Sequence changes in a VHH against a helical, charge-patterned face of a heme-biosynthesis enzyme

The target is an enzyme of heme biosynthesis from Cytophagales, and the sequence used here may be one domain of it. The face considered is mostly helical and chemically mixed. Greasy side chains lie beside acidic and basic ones, so a binder has to bury hydrophobic surface while giving each nearby charge a suitable partner. The binder is a nanobody (VHH) of 114 residues, numbered sequentially along the chain. Both the structures and the binding effects described below are computational predictions, not measurements.

Target sequence: MANLNRISQLLDYINEDPDDPFNFYALAIEYQQQDKNRAKEYFELLLERFPLYLPTYFHAAVCFIEWQEFAKAGQIYKKGITLAQQQGNQHAERELRNAYLNFQLEYED

Starting binder sequence: QVQLVESGGGLVQAEGSLRLSCLVSGDVFNVAFMGWYRQAPGKQREFVARILNSGSTSYADSVRGRFTISKDNSKKTLYLQMGSLQPEDTAVYYCRLDAVLEYWGQGTQVTVSS

Backbone model:
Amino acid sequence: MANLNRISQLLDYINEDPDDPFNFYALAIEYQQQDKNRAKEYFELLLERFPLYLPTYFHAAVCFIEWQEFAKAGQIYKKGITLAQQQGNQHAERELRNAYLNFQLEYED
Amino acid sequence: QVQLVESGGGLVQAEGSLRLSCLVSGDVFNVAFMGWYRQAPGKQREFVARILNSGSTSYADSVRGRFTISKDNSKKTLYLQMGSLQPEDTAVYYCRLDAVLEYWGQGTQVTVSS
Repeated sequence: MANLNRISQLLDYINEDPDDPFNFYALAIEYQQQDKNRAKEYFELLLERFPLYLPTYFHAAVCFIEWQEFAKAGQIYKKGITLAQQQGNQHAERELRNAYLNFQLEYED
Repeated sequence: QVQLVESGGGLVQAEGSLRLSCLVSGDVFNVAFMGWYRQAPGKQREFVARILNSGSTSYADSVRGRFTISKDNSKKTLYLQMGSLQPEDTAVYYCRLDAVLEYWGQGTQVTVSS
């Protein structure tokens, strides 16, 4: 649920540290249920300007699935898997691969 | 009380250039980003360019290398320098500011003739 106090607080943090992707990620999460277009904008910002911020990939893909943008969700999963491999993050890679497999089974016959 | 006012649109020949400006009036706290969007007749509004407070910029693939977004904080103005314009760039261009609320300008028409 969007929380105006939390949104304002996150914007304060962005002003203080504009290069920290967490604050943009937290904004995307705050908007995901009540302002799809703003959430989408922040996820796309994260994917382009903070491509090494691994937490984006799982959550953004789930959101794009909910929004029925399946091609985009698949691309995000694949990029996230590659990034997790490059970072040596085996736990994230496994979680992303499992999520991607479930996505393929559900949305590809 | 925040208002965004675009200017600089007009008619230009293909391969020409235009510079759009967006003046921000009113008190805006903790801006996340500013950007330019456009809407051609019968199409959905689309992203053109974005600038973060850090100065980092992003561009749609269709304009990368031809358009440049910039801002001047002392003048409270956002710019879009458009070069190598093509008829496909014809649209109403909108300035946007994203903070607690999202703010949009009224738009300025850009028409590129062949």

In the modelled starting complex, binder N30 in CDR1 contacts target L11 and D12, while A32 and F33 lie against target Y42. From CDR2, binder R50 pairs with target E41 and L52 sits among F24, L45 and F50. In CDR3, binder R96 pairs with target E41, D98 pairs with target R38, and V100 rests on target S8 and L11. This design is the first baseline. Every variant is compared with the baseline current at that point, and its mutations are carried forward only if it replaces that baseline.

The first variant combines S58Y and D98W. In the baseline, S58 makes only slight contact with target E48 and R49, whereas D98 forms a salt bridge with target R38 and also hydrogen-bonds to and packs against Y42. Affinity of the binder for the target following S58Y and D98W is predicted to decrease greatly relative to the baseline, which stays unchanged. The model offers no reliable placement for either new side chain. A likely factor is that tryptophan, being uncharged, cannot replace the salt bridge to R38.

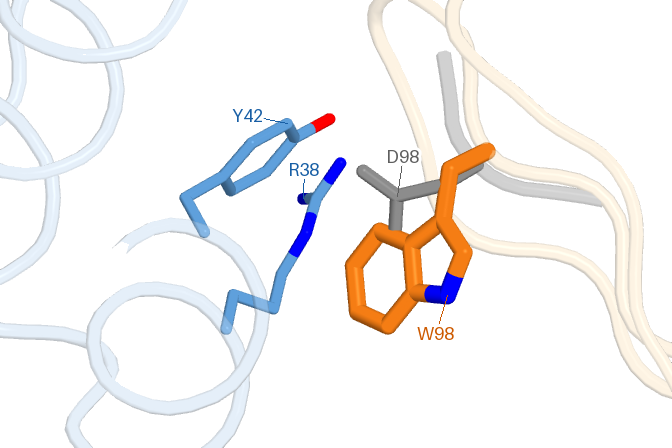
D98W laid onto the earlier design's pose, with target residues R38 and Y42. In every panel, a dashed line is a polar contact in that particular model; the text follows the consensus of the predictions, so the two can differ.

The next variant carries S54I and A99L. Baseline S54 rests on target P18, and the backbone of A99 hydrogen-bonds to target R38. Probably, S54I with A99L leaves the binder binding the target far less tightly, by prediction, and the baseline is retained. No dependable interface is modelled, so the contacts do not explain the loss. Both replacements are bulkier and greasier, which may be poorly tolerated at one or both positions.

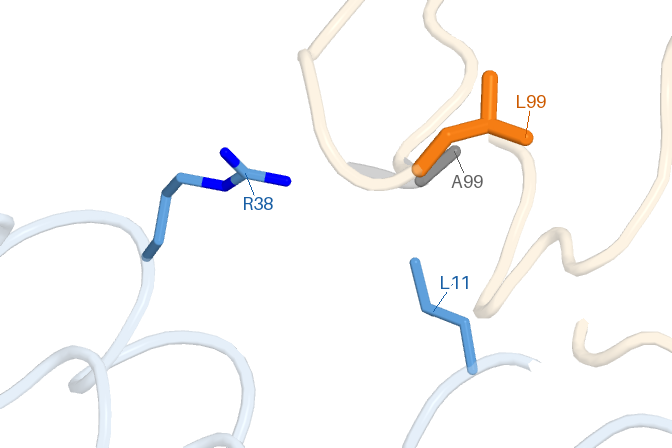
A99L, shown with target residues L11 and R38.

F33L and S56D come next. Baseline F33 packs against target E41 and Y42, while S56 has only marginal contact with R49. If the baseline is edited by F33L and S56D, it is predicted to bind the target less strongly, so neither mutation is kept. L33 still reaches E41 and Y42, and D56 gains a salt bridge with target R49 but sits near the like-charged D19. Binder Y37 also loses its packing on E41. Loss of the aromatic ring at 33 and repulsion at 56 are both plausible contributors.

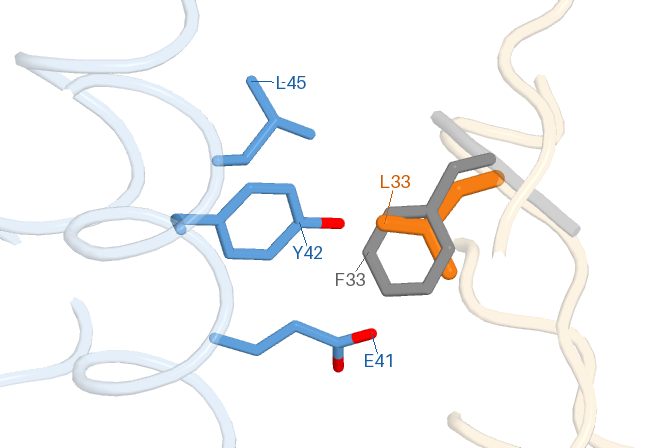
F33L, shown with target residues E41, Y42 and L45.

Another variant pairs F33Y with R96N. F33 has the contacts just described; baseline R96 forms a salt bridge with target E41, although it also lies close to the like-charged R38. Affinity following F33Y and R96N is predicted to fall far below that of the baseline, which remains in place. The new contacts cannot be read with confidence. Asparagine carries no charge to pair with E41, a probable part of the loss, though the effect of F33Y is not separated from it.

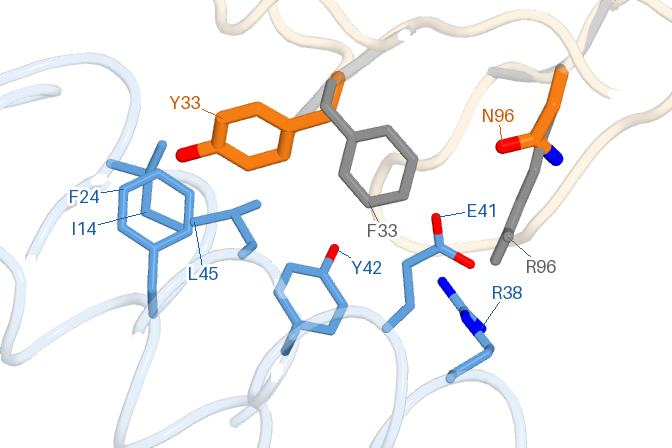
F33Y and R96N laid onto the earlier design's pose, with target residues I14, F24, R38, E41, Y42 and L45.

N30S and A32V change two CDR1 positions. Baseline N30 packs against target L11 and D12 and hydrogen-bonds to D12; A32 packs against Y42. Probably, N30S with A32V leaves the binder binding the target much less tightly in the prediction, and the baseline stands. With no trustworthy arrangement of the new residues, the cause is open. Serine is shorter than asparagine and may reach D12 less well, but the pair does not show which mutation matters.

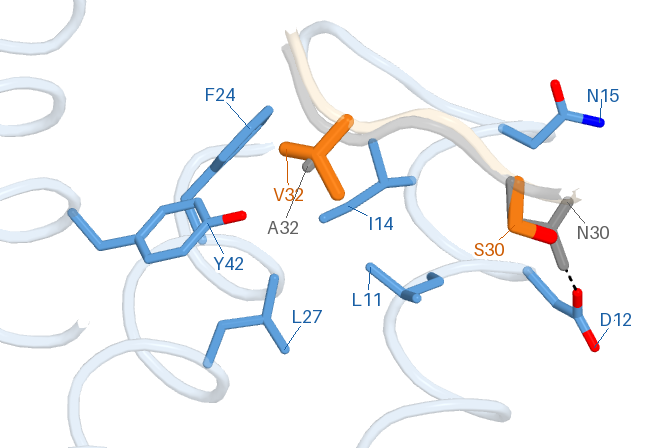
N30S and A32V, shown with target residues L11, D12, I14, N15, F24, L27 and Y42.

Position 30 is changed again in a variant with N30R and V100L. N30 has the contacts with L11 and D12 given above, and baseline V100 packs on target S8 and L11 while its backbone hydrogen-bonds to R38. If the baseline is edited by N30R and V100L, it is predicted to bind the target more strongly, and this variant becomes the new baseline. R30 keeps contact with L11 and D12 and adds a salt bridge with D12; L100 packs on I7. V31 gains a backbone hydrogen bond to N15, while D98 no longer packs on Y42. Opposite charges at R30 and D12 plausibly help, but the share due to V100L is unresolved.

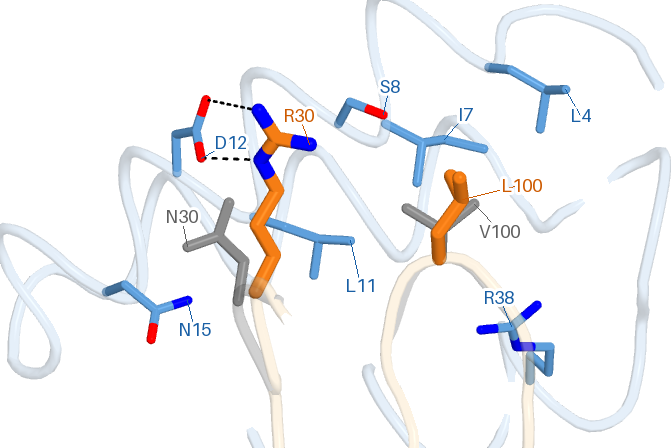
V100L and N30R, shown with target residues L4, I7, S8, L11, D12, N15 and R38.

From this baseline, a variant takes R30I and D98E. R30 packs on L11 and D12 and is salt-bridged to D12, and D98 bonds to target R38 and Y42. Affinity following R30I and D98E is predicted to decrease greatly against the baseline, which is kept. The modelled interface is too uncertain to interpret. Isoleucine cannot form the salt bridge to D12, whereas glutamate retains the acidic charge at 98, so the change at 30 is the easier one to suspect.

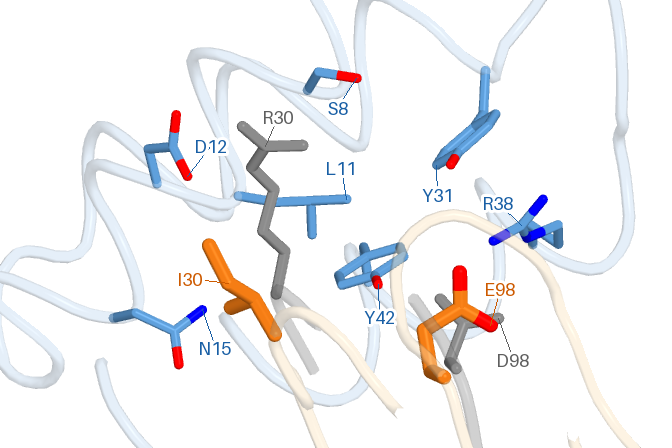
R30I and D98E laid onto the earlier design's pose, with target residues S8, L11, D12, N15, Y31, R38 and Y42.

F33P and L100Y are then combined. F33 packs on target E41 and Y42, and L100 packs on I7. Probably, F33P with L100Y leaves the binder binding the target far less tightly, according to the model, and the baseline does not change. Neither new side chain is placed convincingly. Proline lacks the aromatic ring of phenylalanine, and tyrosine brings a polar hydroxyl to a greasy contact; either could contribute.

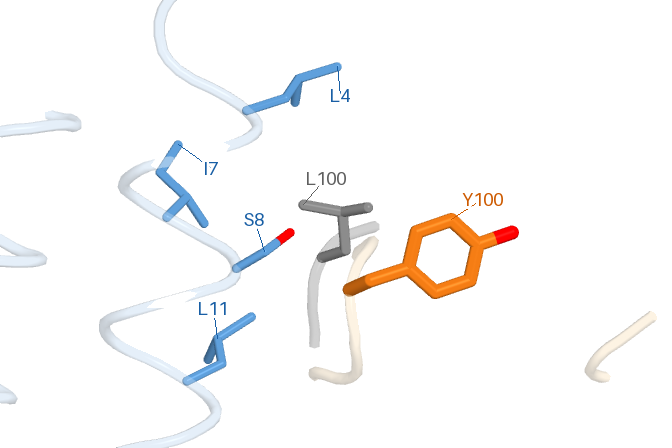
L100Y laid onto the earlier design's pose, with target residues L4, I7, S8 and L11.

The next pair is S54R and A99S. Baseline S54 touches target P18, and the A99 backbone hydrogen-bonds to R38. If the baseline is edited by S54R and A99S, it is predicted to bind the target less strongly, and both mutations are dropped. Yet R54 keeps P18 and gains a salt bridge with target D19, S99 preserves the backbone hydrogen bond, and binder S58 now packs on E48. These contacts do not explain the loss.

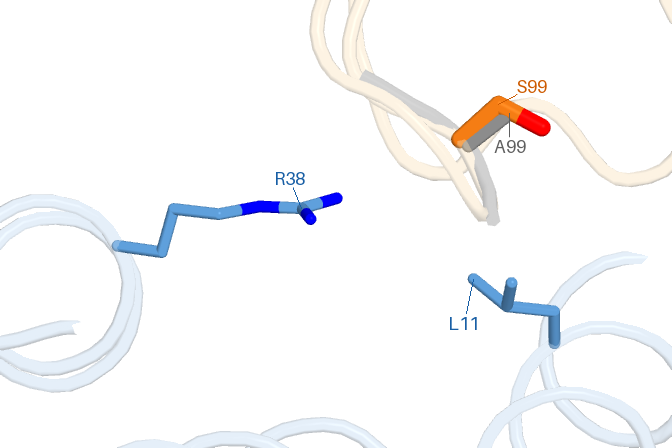
A99S, shown with target residues L11 and R38.

S56W and L101Y follow. Baseline S56 hydrogen-bonds to target R49, and L101 only grazes R38. Affinity following S56W and L101Y is predicted to increase relative to the baseline, and the variant takes its place. W56 packs across target E48 and R49, while Y101 still has little contact with R38. R50 loses its packing on L45, and T57 its backbone hydrogen bond to R49. The broad surface of tryptophan may outweigh these losses, though L101Y is not tested separately.

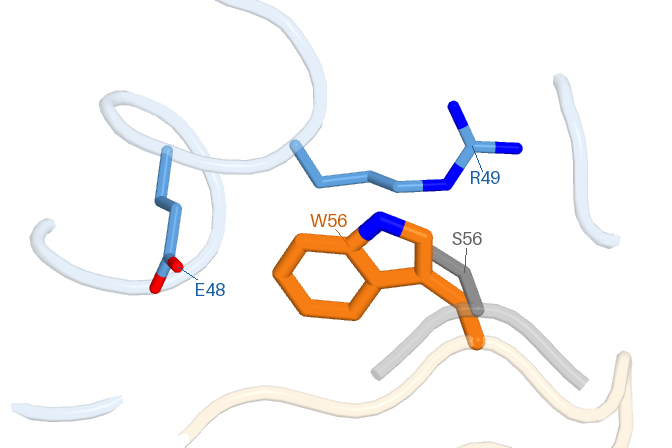
S56W, shown with target residues E48 and R49.

W56H and L100W then alter two contact positions. W56 covers target E48 and R49; L100 packs on I7 and its backbone hydrogen-bonds to R38. Probably, W56H with L100W leaves the binder binding the target far less tightly, as computed, and the baseline holds. H56 contacts only R49, and binder S58 loses its hydrogen bond to E48. W100 actually reaches more of the target, touching L4, I7 and S8, with the backbone bond intact, and R50 and L52 gain packing on L45 and R49 respectively. The smaller ring at 56 may cost packing, but the contacts give no full account of so large a drop.

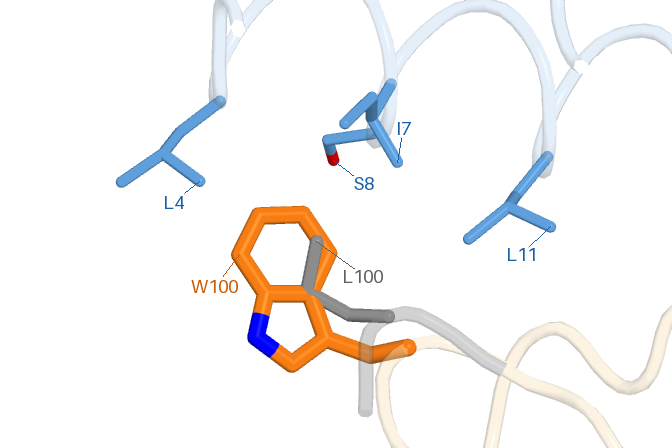
L100W, shown with target residues L4, I7, S8 and L11.

D98N and E102D address the binder's acidic CDR3 residues. D98 is salt-bridged to target R38 and hydrogen-bonded to Y42; E102 packs on R38 but lies near the like-charged D35. If the baseline is edited by D98N and E102D, it is predicted to bind the target much less strongly, so it is left as it was. N98 keeps the hydrogen bond to Y42 but loses the salt bridge, and D102 has little contact with R38. Loss of the negative charge at 98 is a likely contributor.

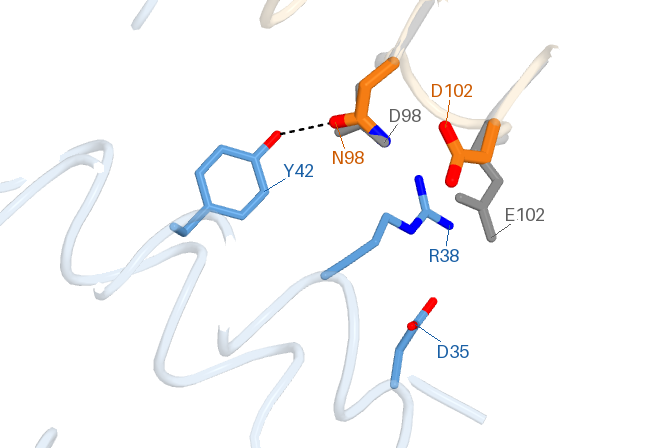
D98N and E102D, shown with target residues D35, R38 and Y42.

The following variant joins A32V to D98E, two mutations already seen with other partners. A32 packs on target Y42, and D98 has the bonds to R38 and Y42 just described. Affinity following A32V and D98E is predicted to increase over the baseline, and both mutations are carried forward. V32 still packs on Y42; E98 keeps the salt bridge and hydrogen bond and adds packing on Y42. Binder N53 loses a hydrogen bond to N15. Glutamate's extra length, with its charge unchanged, may account for the added contact.

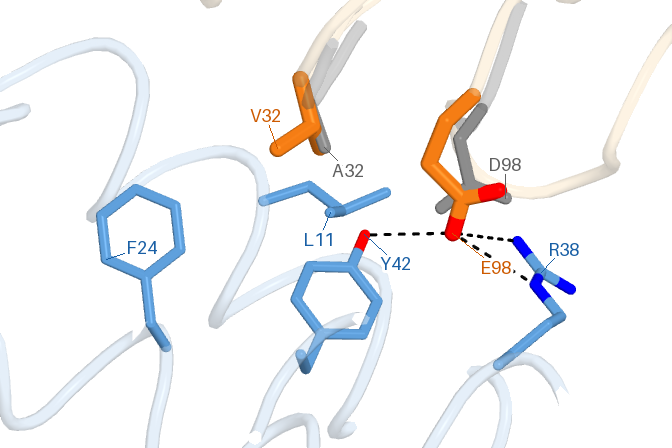
D98E and A32V, shown with target residues L11, F24, R38 and Y42.

R30E and E102G are introduced together. R30 packs on target L11 and D12 and is salt-bridged to D12, and E102 packs on R38 near D35. Probably, R30E with E102G leaves the binder binding the target far less tightly, the prediction suggests, and the baseline persists. E30 packs on L11 and N15 but faces the like charge of D12; G102 scarcely meets R38, and E98 now lies near E41. Repulsion between E30 and D12 is a reasonable suspect.

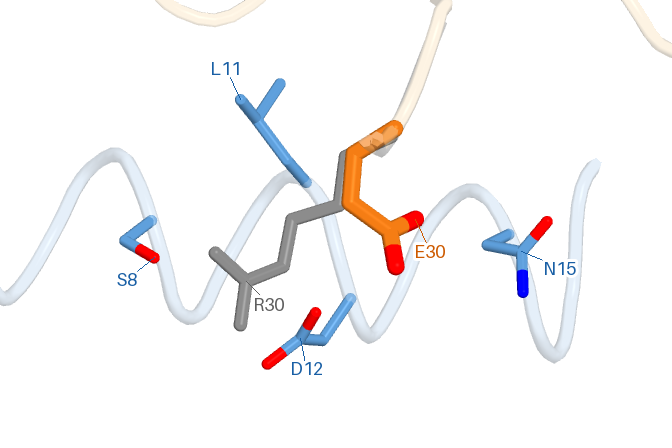
R30E, shown with target residues S8, L11, D12 and N15.

R30N restores the starting residue at 30 and is joined by R96K. R30 has the salt bridge to D12, while R96 pairs with target E41 and lies close to R38. If the baseline is edited by R30N and R96K, it is predicted to bind the target more strongly, and it is replaced by this variant. N30 packs on L11 and hydrogen-bonds to D12. K96 keeps the salt bridge with E41 but is no longer listed as crowding R38, and F33 gains packing on L45. Reduced repulsion from R38 may help, though the two mutations are not separated.

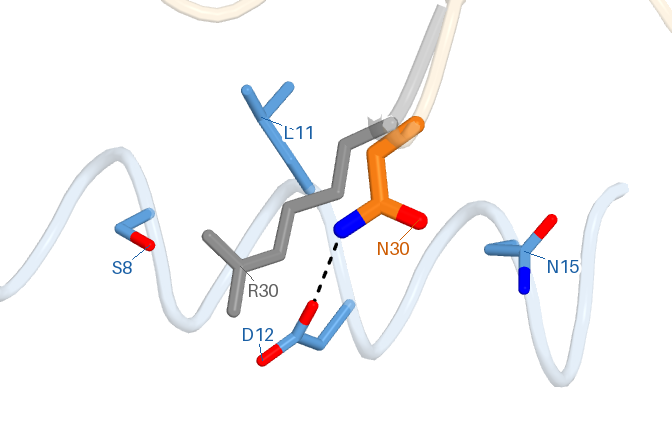
R30N, shown with target residues S8, L11, D12 and N15.

W56S and L100V both return to starting residues. W56 packs on target E48 and R49; L100 packs on I7 and L11, with a backbone hydrogen bond to R38. Affinity following W56S and L100V is predicted to decrease greatly compared with the baseline, which therefore stays. S56 touches only R49, and V100 keeps L11 and the backbone bond but loses I7. Both side chains are smaller, so reduced packing is the probable reason.

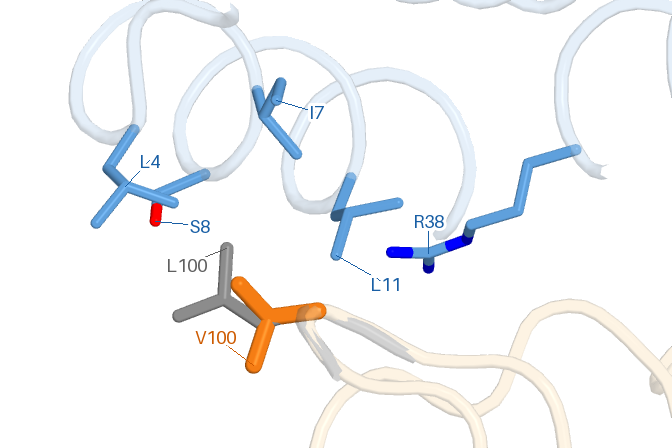
L100V, shown with target residues L4, I7, S8, L11 and R38.

The best design overall is thus the variant with R30N and R96K, which also retains V100L, S56W, L101Y, A32V and D98E. Its binding is predicted to be far stronger than that of the starting design.

Final binder sequence: QVQLVESGGGLVQAEGSLRLSCLVSGDVFNVVFMGWYRQAPGKQREFVARILNSGWTSYADSVRGRFTISKDNSKKTLYLQMGSLQPEDTAVYYCKLEALYEYWGQGTQVTVSS

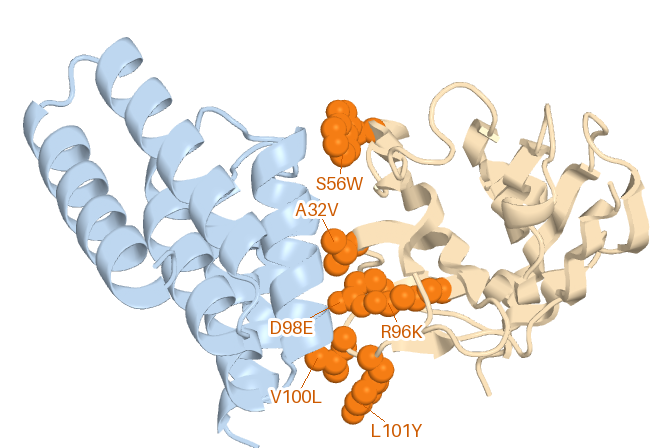
The whole final complex, with the target pale blue, the binder pale orange and the side chains that differ from the start as orange spheres.

For this target, the predictions favor a binder that matches charges around a compact greasy contact. At 98, an acidic side chain suits target R38; both uncharged replacements, W and N, occur in much weaker variants. At 96, a basic residue pairs with target E41, and lysine is acceptable. R50 also pairs with E41, and R64 with E48, though neither is varied. At 30, asparagine or arginine can engage D12, while glutamate brings repulsion; serine and isoleucine appear only in weakened pairs.

Packing matters alongside charge. Phenylalanine at 33 is the safest choice, since L, Y and P all accompany losses, each with a second mutation. Leucine at 100 meets I7 and L11; V, W and Y there coincide with large losses from later baselines, again never alone. Tryptophan at 56 covers E48 and R49 better than histidine or serine. Valine at 32 is compatible with Y42, despite one failed pairing. It seems prudent to keep S54, A99 and E102, as every variant changing them is predicted to be weaker, but paired mutations leave their individual roles uncertain.